# Mutating a nanobody against Pseudomonas acetolactate synthase

The target was acetolactate synthase from Pseudomonas, possibly a single domain of it.

Target sequence: MRYLIRAEIDADILCRLLNQFALQGHVPAEVESSRREDWLDIALRVNTLPRYRAEVIAQRMRGMVSVCSVDLHVQGAETVLSAT

Starting nanobody, numbered sequentially: EVQLVESGGGLVQPGGSLTLSCAASGSISSFSILAWYRQAPGKKRELVAGIFLPWLTFYMDSVKGRFTISRDNAKNSVYLQMNSLRAEDTAVYYCAAFLRRGSRDFSYWGQGTLVTVSS

Structure prediction before any mutation:
Amino acid sequence: MRYLIRAEIDADILCRLLNQFALQGHVPAEVESSRREDWLDIALRVNTLPRYRAEVIAQRMRGMVSVCSVDLHVQGAETVLSAT
Amino acid sequence: EVQLVESGGGLVQPGGSLTLSCAASGSISSFSILAWYRQAPGKKRELVAGIFLPWLTFYMDSVKGRFTISRDNAKNSVYLQMNSLRAEDTAVYYCAAFLRRGSRDFSYWGQGTLVTVSS
Repeated sequence: MRYLIRAEIDADILCRLLNQFALQGHVPAEVESSRREDWLDIALRVNTLPRYRAEVIAQRMRGMVSVCSVDLHVQGAETVLSAT
Repeated sequence: EVQLVESGGGLVQPGGSLTLSCAASGSISSFSILAWYRQAPGKKRELVAGIFLPWLTFYMDSVKGRFTISRDNAKNSVYLQMNSLRAEDTAVYYCAAFLRRGSRDFSYWGQGTLVTVSS
């Protein structure tokens, strides 16, 4: 599973997003961050987290200050999870 | 309560190398994230590199391939190896540690160490 996140340029946003996994005892498999002109594109790969827990974390991220969008994708298939 | 103290800053020529150290007053293995930040004059503080404990390292694009973050749990220390330094790397460098306890996030910051890259 992969999180695709767009966020405002904020020094602490990457660490705050990563900290959402600390209580689950899960270490993300990959972290990538790219600065664009007006935002950050962040990709997080997670390999062993159950889907329902991954969606809970996605919803918590969507409620965070400076987070513009969060899309959760299942590896090997194009599945876009709409959040609300 | 944890205190973080940075050291190893100084003046270095472009293309040079420098190793920053951060000593913690308590165990660094209890944190979720260890990180280095920097702030250049007139600019916002930015993340440079971090470790999501126990092993996942990550870097901002501008320093990938040049900087390496590491830690030594026995010495309660975090390190930043900086190679191929450029003038734009001039900044005050801060050590940071992050912990999530229950629903609350905690952060701890050092006082900073100055790195100047100038010919």

All structures and binding effects described here were computed, not measured.

## S32->N + P54->N + L56->A + F98->Y

This mutant was predicted to bind better than the starting nanobody and became the running best. In the binder's CDR3, F98 had rested against target C15. Tyrosine, which adds a hydroxyl to the ring, kept that contact and hydrogen-bonded to target D12. In CDR1, N32 preserved serine's hydrogen bond to target N19 and also reached A22.

In CDR2, N54 met target V27 more closely than proline had, while A56 gave up most of leucine's packing. The added contacts plausibly outweighed the losses, but no single mutation could be credited.

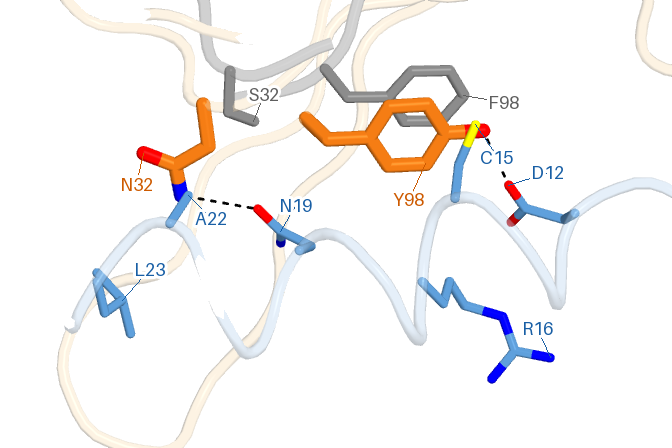
F98->Y and S32->N near target D12, C15, N19 and A22, with old side chains gray, new ones orange and target residues blue. In every panel, a dashed line is a polar contact in that particular model; the description keeps to bonds found in a majority of the models.

## R100->V + S103->G + D105->E

Predicted affinity fell, and the running best stood. Binder V100 retained contact with target L23 and removed a positive charge near target R60, but lost arginine's hydrogen bond to Q20. Binder E105 still bonded to target Q20 and added a salt bridge to R16, while position 103 made no steady contact. These mixed changes did not clearly explain the decline.

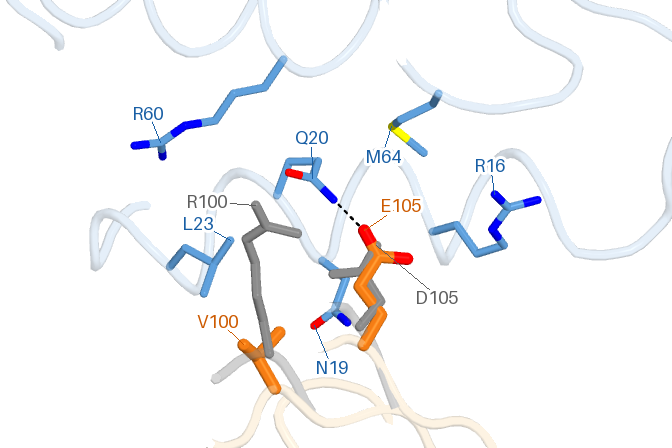
R100->V and D105->E beside target R16, Q20, L23 and R60.

## A56->Y + Y98->W + R100->V

The combination was expected to reduce affinity and was dropped. It yielded no reliable model of the complex. Tryptophan lacks tyrosine's hydroxyl and valine is nonpolar, so the hydrogen bonds to target D12 and Q20 may have been lost.

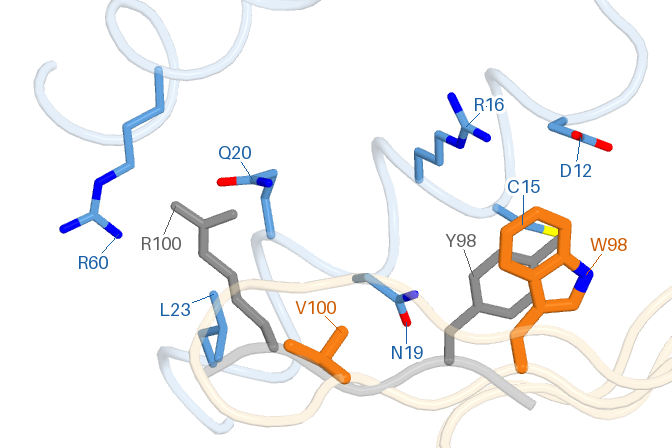
Y98->W and R100->V with target D12, C15, Q20 and L23.

## F52->L + R100->V + D105->E

These mutations were predicted to stabilize the complex, and all were carried forward. Binder L52 kept phenylalanine's hydrophobic contacts with target L18 and V27, though not P28. Binder V100 lay against A22 and L23 on the target helix, and E105 hydrogen-bonded to target N19, where aspartate had bonded to Q20. Elsewhere, binder R45 gained a salt bridge to target D12, and binder N54 a hydrogen bond to the backbone of target P28.

R100->V + D105->E had fared worse when accompanied by S103->G instead of F52->L. The smaller residue at 52 may therefore have let the binder settle into a position that suited that pair.

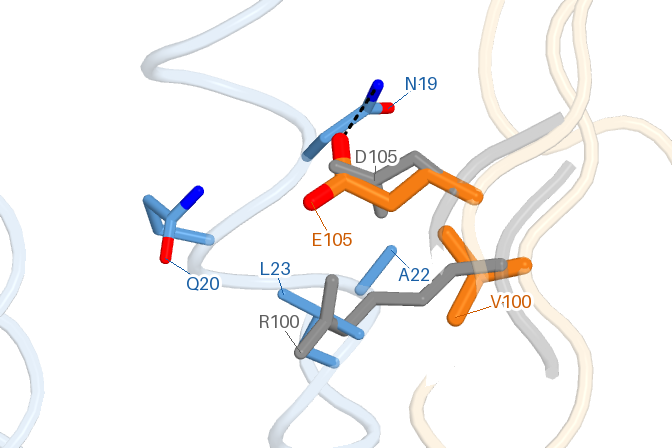
R100->V and D105->E near target N19, A22 and L23, with the old binder superimposed on the new pose.

## L52->I + N54->H + E105->R

Predicted affinity fell sharply relative to the new running best, and the mutant could not be placed with confidence. Reversing the charge at binder position 105 may have disrupted the bond to target N19, while the CDR2 mutations reshaped the side chains facing target V27 and P28.

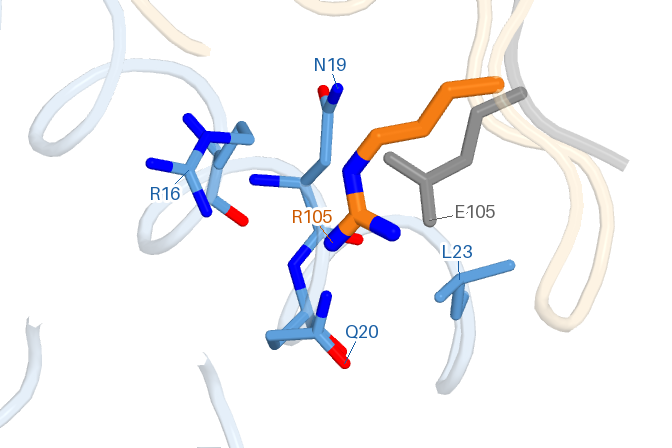
E105->R overlaid on the earlier pose, near target R16, N19 and L23.

## L52->M + L53->W + N54->L + E105->T

This set was predicted to be highly damaging and was discarded. With no dependable structure, the cause could only be inferred. Leucine's side chain could not reproduce binder N54's hydrogen bond to target P28, and threonine was perhaps too short to reach target N19.

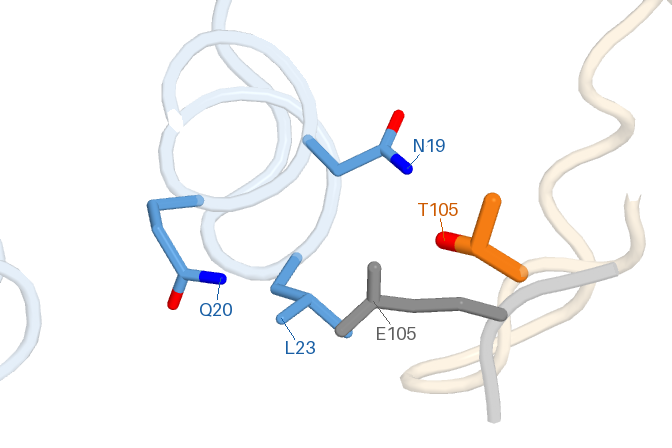
E105->T on the earlier pose, beside target N19, Q20 and L23.

## A56->V + F58->L + V100->Y

The mutant was predicted to bind far worse, and its orientation was uncertain. Binder F58 had covered a hydrophobic patch formed by target L14, L18 and V31, which leucine might have filled less well. Tyrosine may also have been too bulky for valine's place against target A22 and L23.

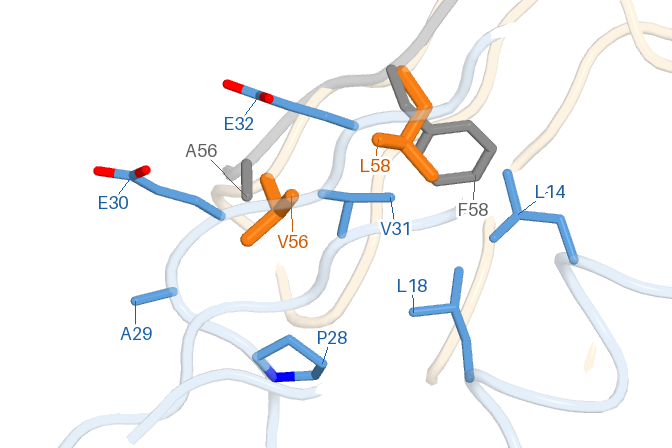
F58->L and A56->V on the earlier pose, facing target L14, L18, P28 and V31.

## L53->S + W55->G + S103->G

Together these mutations were expected to enhance affinity, and the mutant became the running best. Binder S53 only grazed target V27, where leucine had packed. Position 55 had no steady contact before or after, and 103 remained at the fringe of target L23.

Binder L52 gained contact with target P28, but otherwise the contacts explained little. Removing bulky, peripheral side chains may have helped CDR2 seat itself.

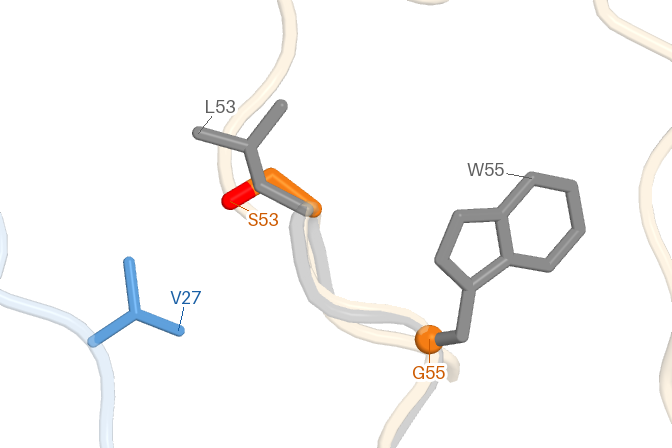
L53->S and W55->G near target V27.

## L52->F + N54->P + Y98->F + V100->Q

A large fall in predicted affinity followed, with no trustworthy pose. The mutations at 52, 54 and 98 restored starting residues, including a proline unable to donate a hydrogen bond to target P28. Glutamine at 100 introduced a polar group where valine had met the nonpolar target residues A22 and L23.

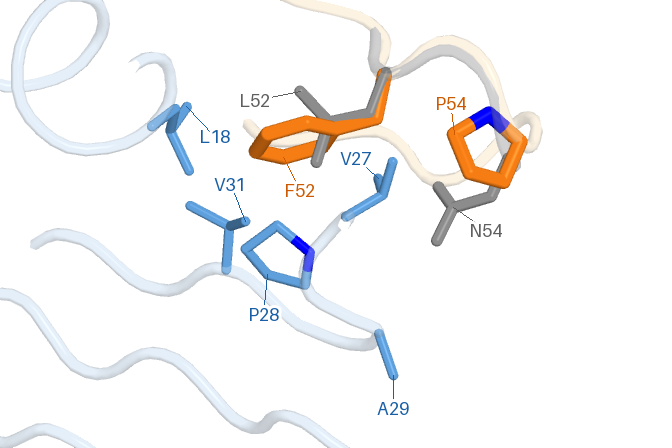
L52->F and N54->P on the earlier pose, alongside target L18, V27 and P28.

## I33->H + F58->Y + G103->H + E105->N

These mutations were predicted to destabilize the complex severely, leaving its geometry unresolved. Binder I33 had packed against target C15 and L18, adjoining the patch under binder F58. Histidine and tyrosine both brought polar groups to this hydrophobic surface, a possible penalty that could not be separated from the CDR3 changes.

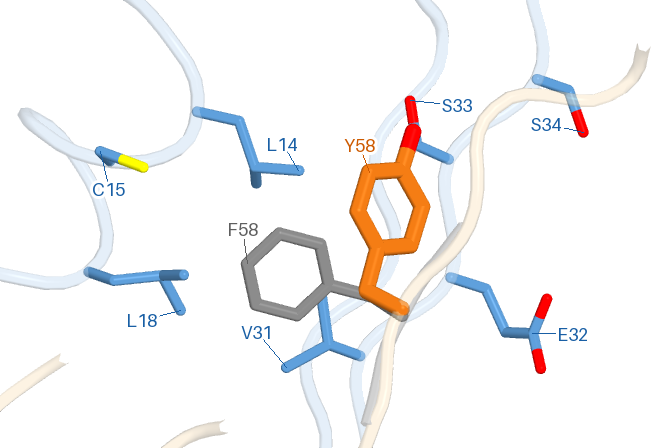
F58->Y overlaid on the earlier pose, near target L14, L18 and V31.

## L52->K + S53->F + V100->K

This mutant was expected to reduce affinity greatly and gave no convincing binding mode. Lysines replaced binder L52, which had touched target L18, V27 and P28, and binder V100, which had touched target N19, A22 and L23. Burying charges without partners was a likely cost.

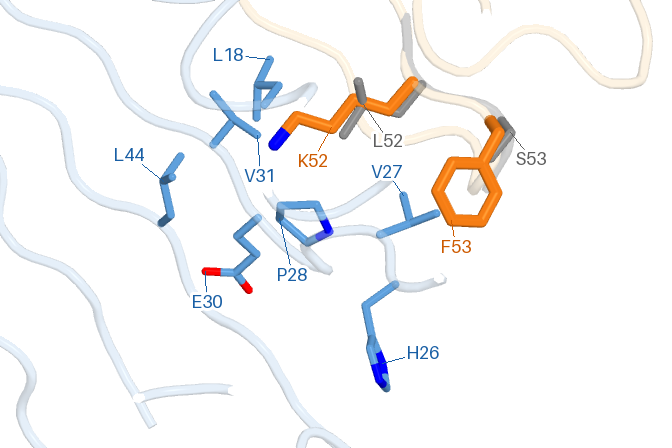
L52->K and S53->F on the earlier pose, by target L18, V27 and P28.

## N54->D + Y98->F + V100->Y + R104->W

Much worse binding was predicted, and no new contacts could be assigned. Aspartate resembles asparagine in shape but cannot normally donate a hydrogen bond to a backbone carbonyl such as that of target P28. Tyrosine at binder position 100 may again have crowded the target helix.

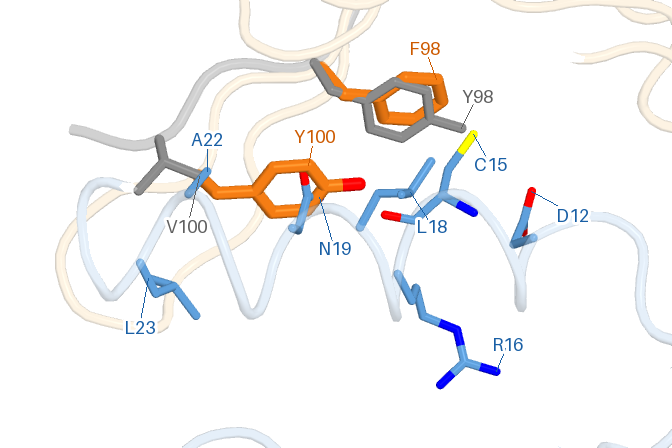
V100->Y and Y98->F on the earlier pose, with target C15, N19, A22 and L23.

## I33->K + A56->L + F58->W

The combination was predicted to be strongly damaging, and its placement remained in doubt. Lysine would have brought a charge toward target C15 and L18, while tryptophan may have overfilled the site over target L14 and V31.

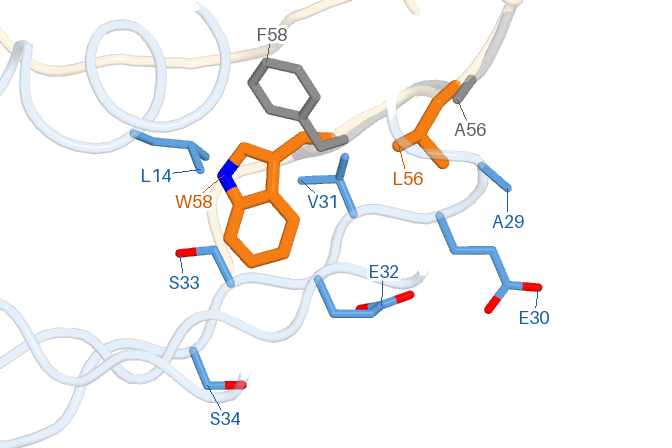
F58->W and A56->L on the earlier pose, near target L14, A29 and V31.

## F58->V + Y59->T + G103->Y

Predicted affinity fell steeply. Binder V58 still touched target L14 and V31 but no longer reached L18. Binder T59 lost a marginal contact with target S33, which binder M60 now met, and Y103 only brushed target L23. Reduced coverage of the hydrophobic patch seemed the likeliest cause, although it was not isolated.

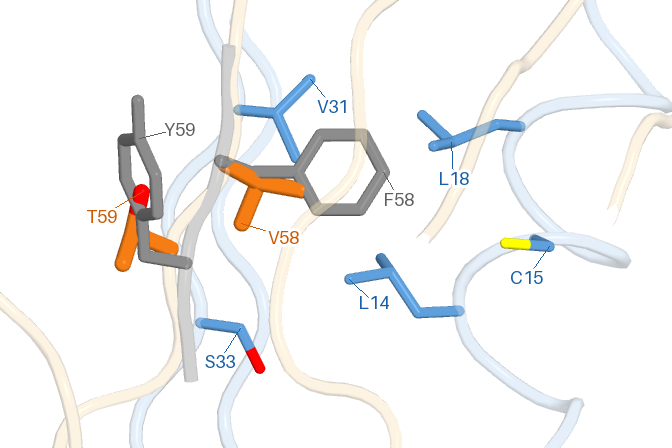
F58->V and Y59->T beside target L14, L18, V31 and S33.

## N32->V + L52->I + N54->E

This mutant was predicted to bind much worse. Target N19 lost its hydrogen bonds from both binder position 32 and the unchanged E105. Binder E54 stayed against target V27 but made no bond to the P28 backbone. Binder I52, which branches closer to the main chain than leucine, kept target V27 but lost L18 and P28. Polar pairing and hydrophobic fit thus suffered together.

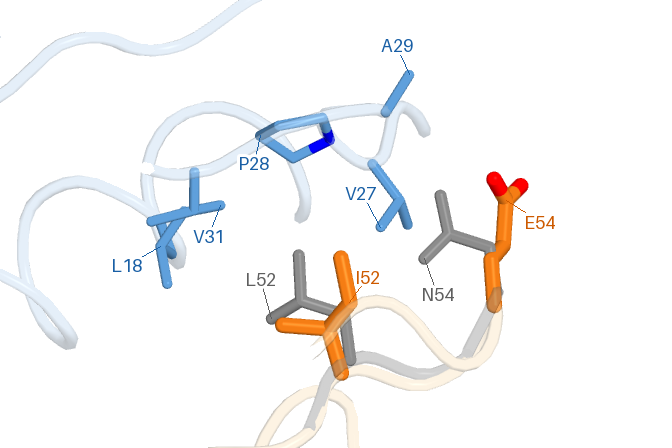
L52->I and N54->E facing target L18, V27 and P28.

## N54->E + A56->L + Y98->W + V100->R

These mutations were predicted to destabilize the complex greatly. The larger side chains did add contacts: binder L56 packed against target P28 and A29, W98 extended to target D12 and R16, and R100 reached target Q20. The backbone of binder L99 also bonded to target N19.

However, hydrogen bonds from binder positions 54, 61 and 105 to target P28, R35 and N19, respectively, disappeared. The extra contacts apparently did not compensate.

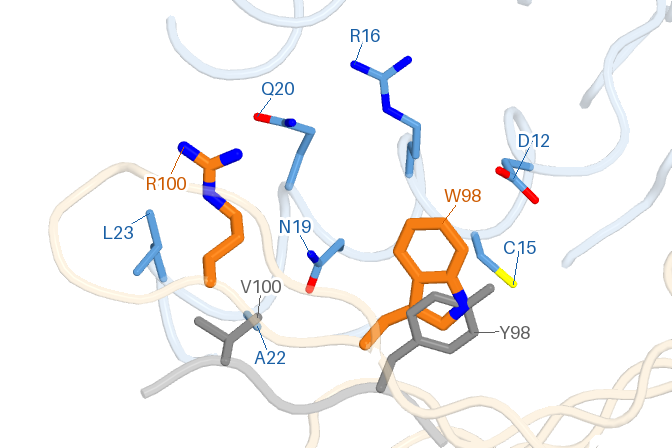
V100->R and Y98->W among target D12, C15, R16, N19 and L23.

## N32->S + L34->V + N54->P + E105->D

The mutant was expected to reduce affinity substantially and was set aside. The shorter binder residues S32 and D105 scarcely reached target N19, and both hydrogen bonds vanished. Binder P54 lost the bond to target P28, while position 34 had no steady contact in either form. Serine and aspartate had both bonded to target N19 in the starting nanobody, suggesting that the useful length depended on the surrounding interface.

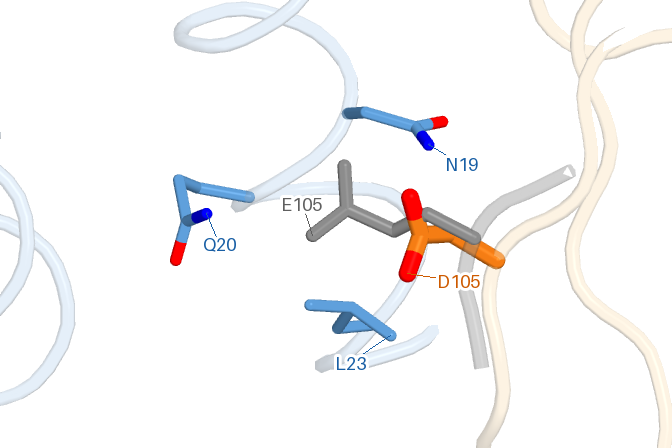
E105->D next to target N19, Q20 and L23.

## The overall best design

The best design was the mutant produced by L53->S + W55->G + S103->G. It also carried S32->N + P54->N + L56->A + F98->Y and F52->L + R100->V + D105->E, and was predicted to bind far better than the start.

Final sequence: EVQLVESGGGLVQPGGSLTLSCAASGSISSFNILAWYRQAPGKKRELVAGILSNGATFYMDSVKGRFTISRDNAKNSVYLQMNSLRAEDTAVYYCAAYLVRGGREFSYWGQGTLVTVSS

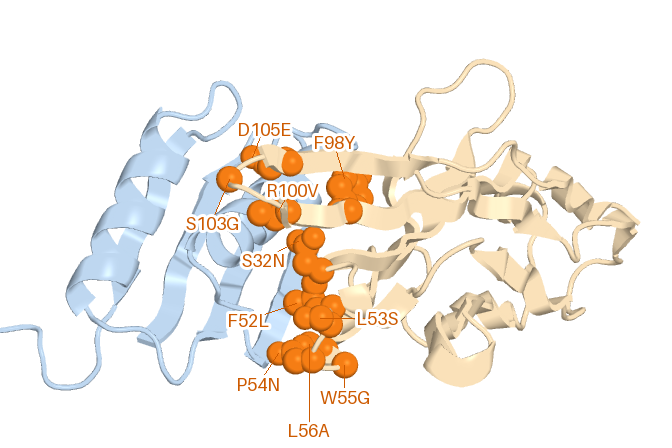
The final complex, with the target pale blue, the binder pale orange and side chains differing from the start as orange spheres.

## What the predictions favored

The predictions favored closely fitting hydrophobic side chains around target L18: isoleucine at binder position 33, leucine at 52 and phenylalanine at 58. Binder Y98 covered target C15, and a compact V100 suited target A22 and L23 in the presence of binder L52.

Around this core, they favored binder N32 and E105 as hydrogen-bond partners for target N19, and binder N54 as a donor to the target P28 backbone. Small residues sufficed at binder positions 53, 55, 56 and 103. In the unchanged framework, Y37, R45 and L47 engaged target A11, D12 and L14, while D61 and K64 bonded to the target strand at R35 and S33.

Because mutations always came in groups, preferences at single positions remained inferences. On that basis, the predictions argued against charged or polar residues at binder positions 33 and 52, long or bulky ones at 100, replacing F58, and trading the hydrogen bonds to target N19 and P28 for extra packing.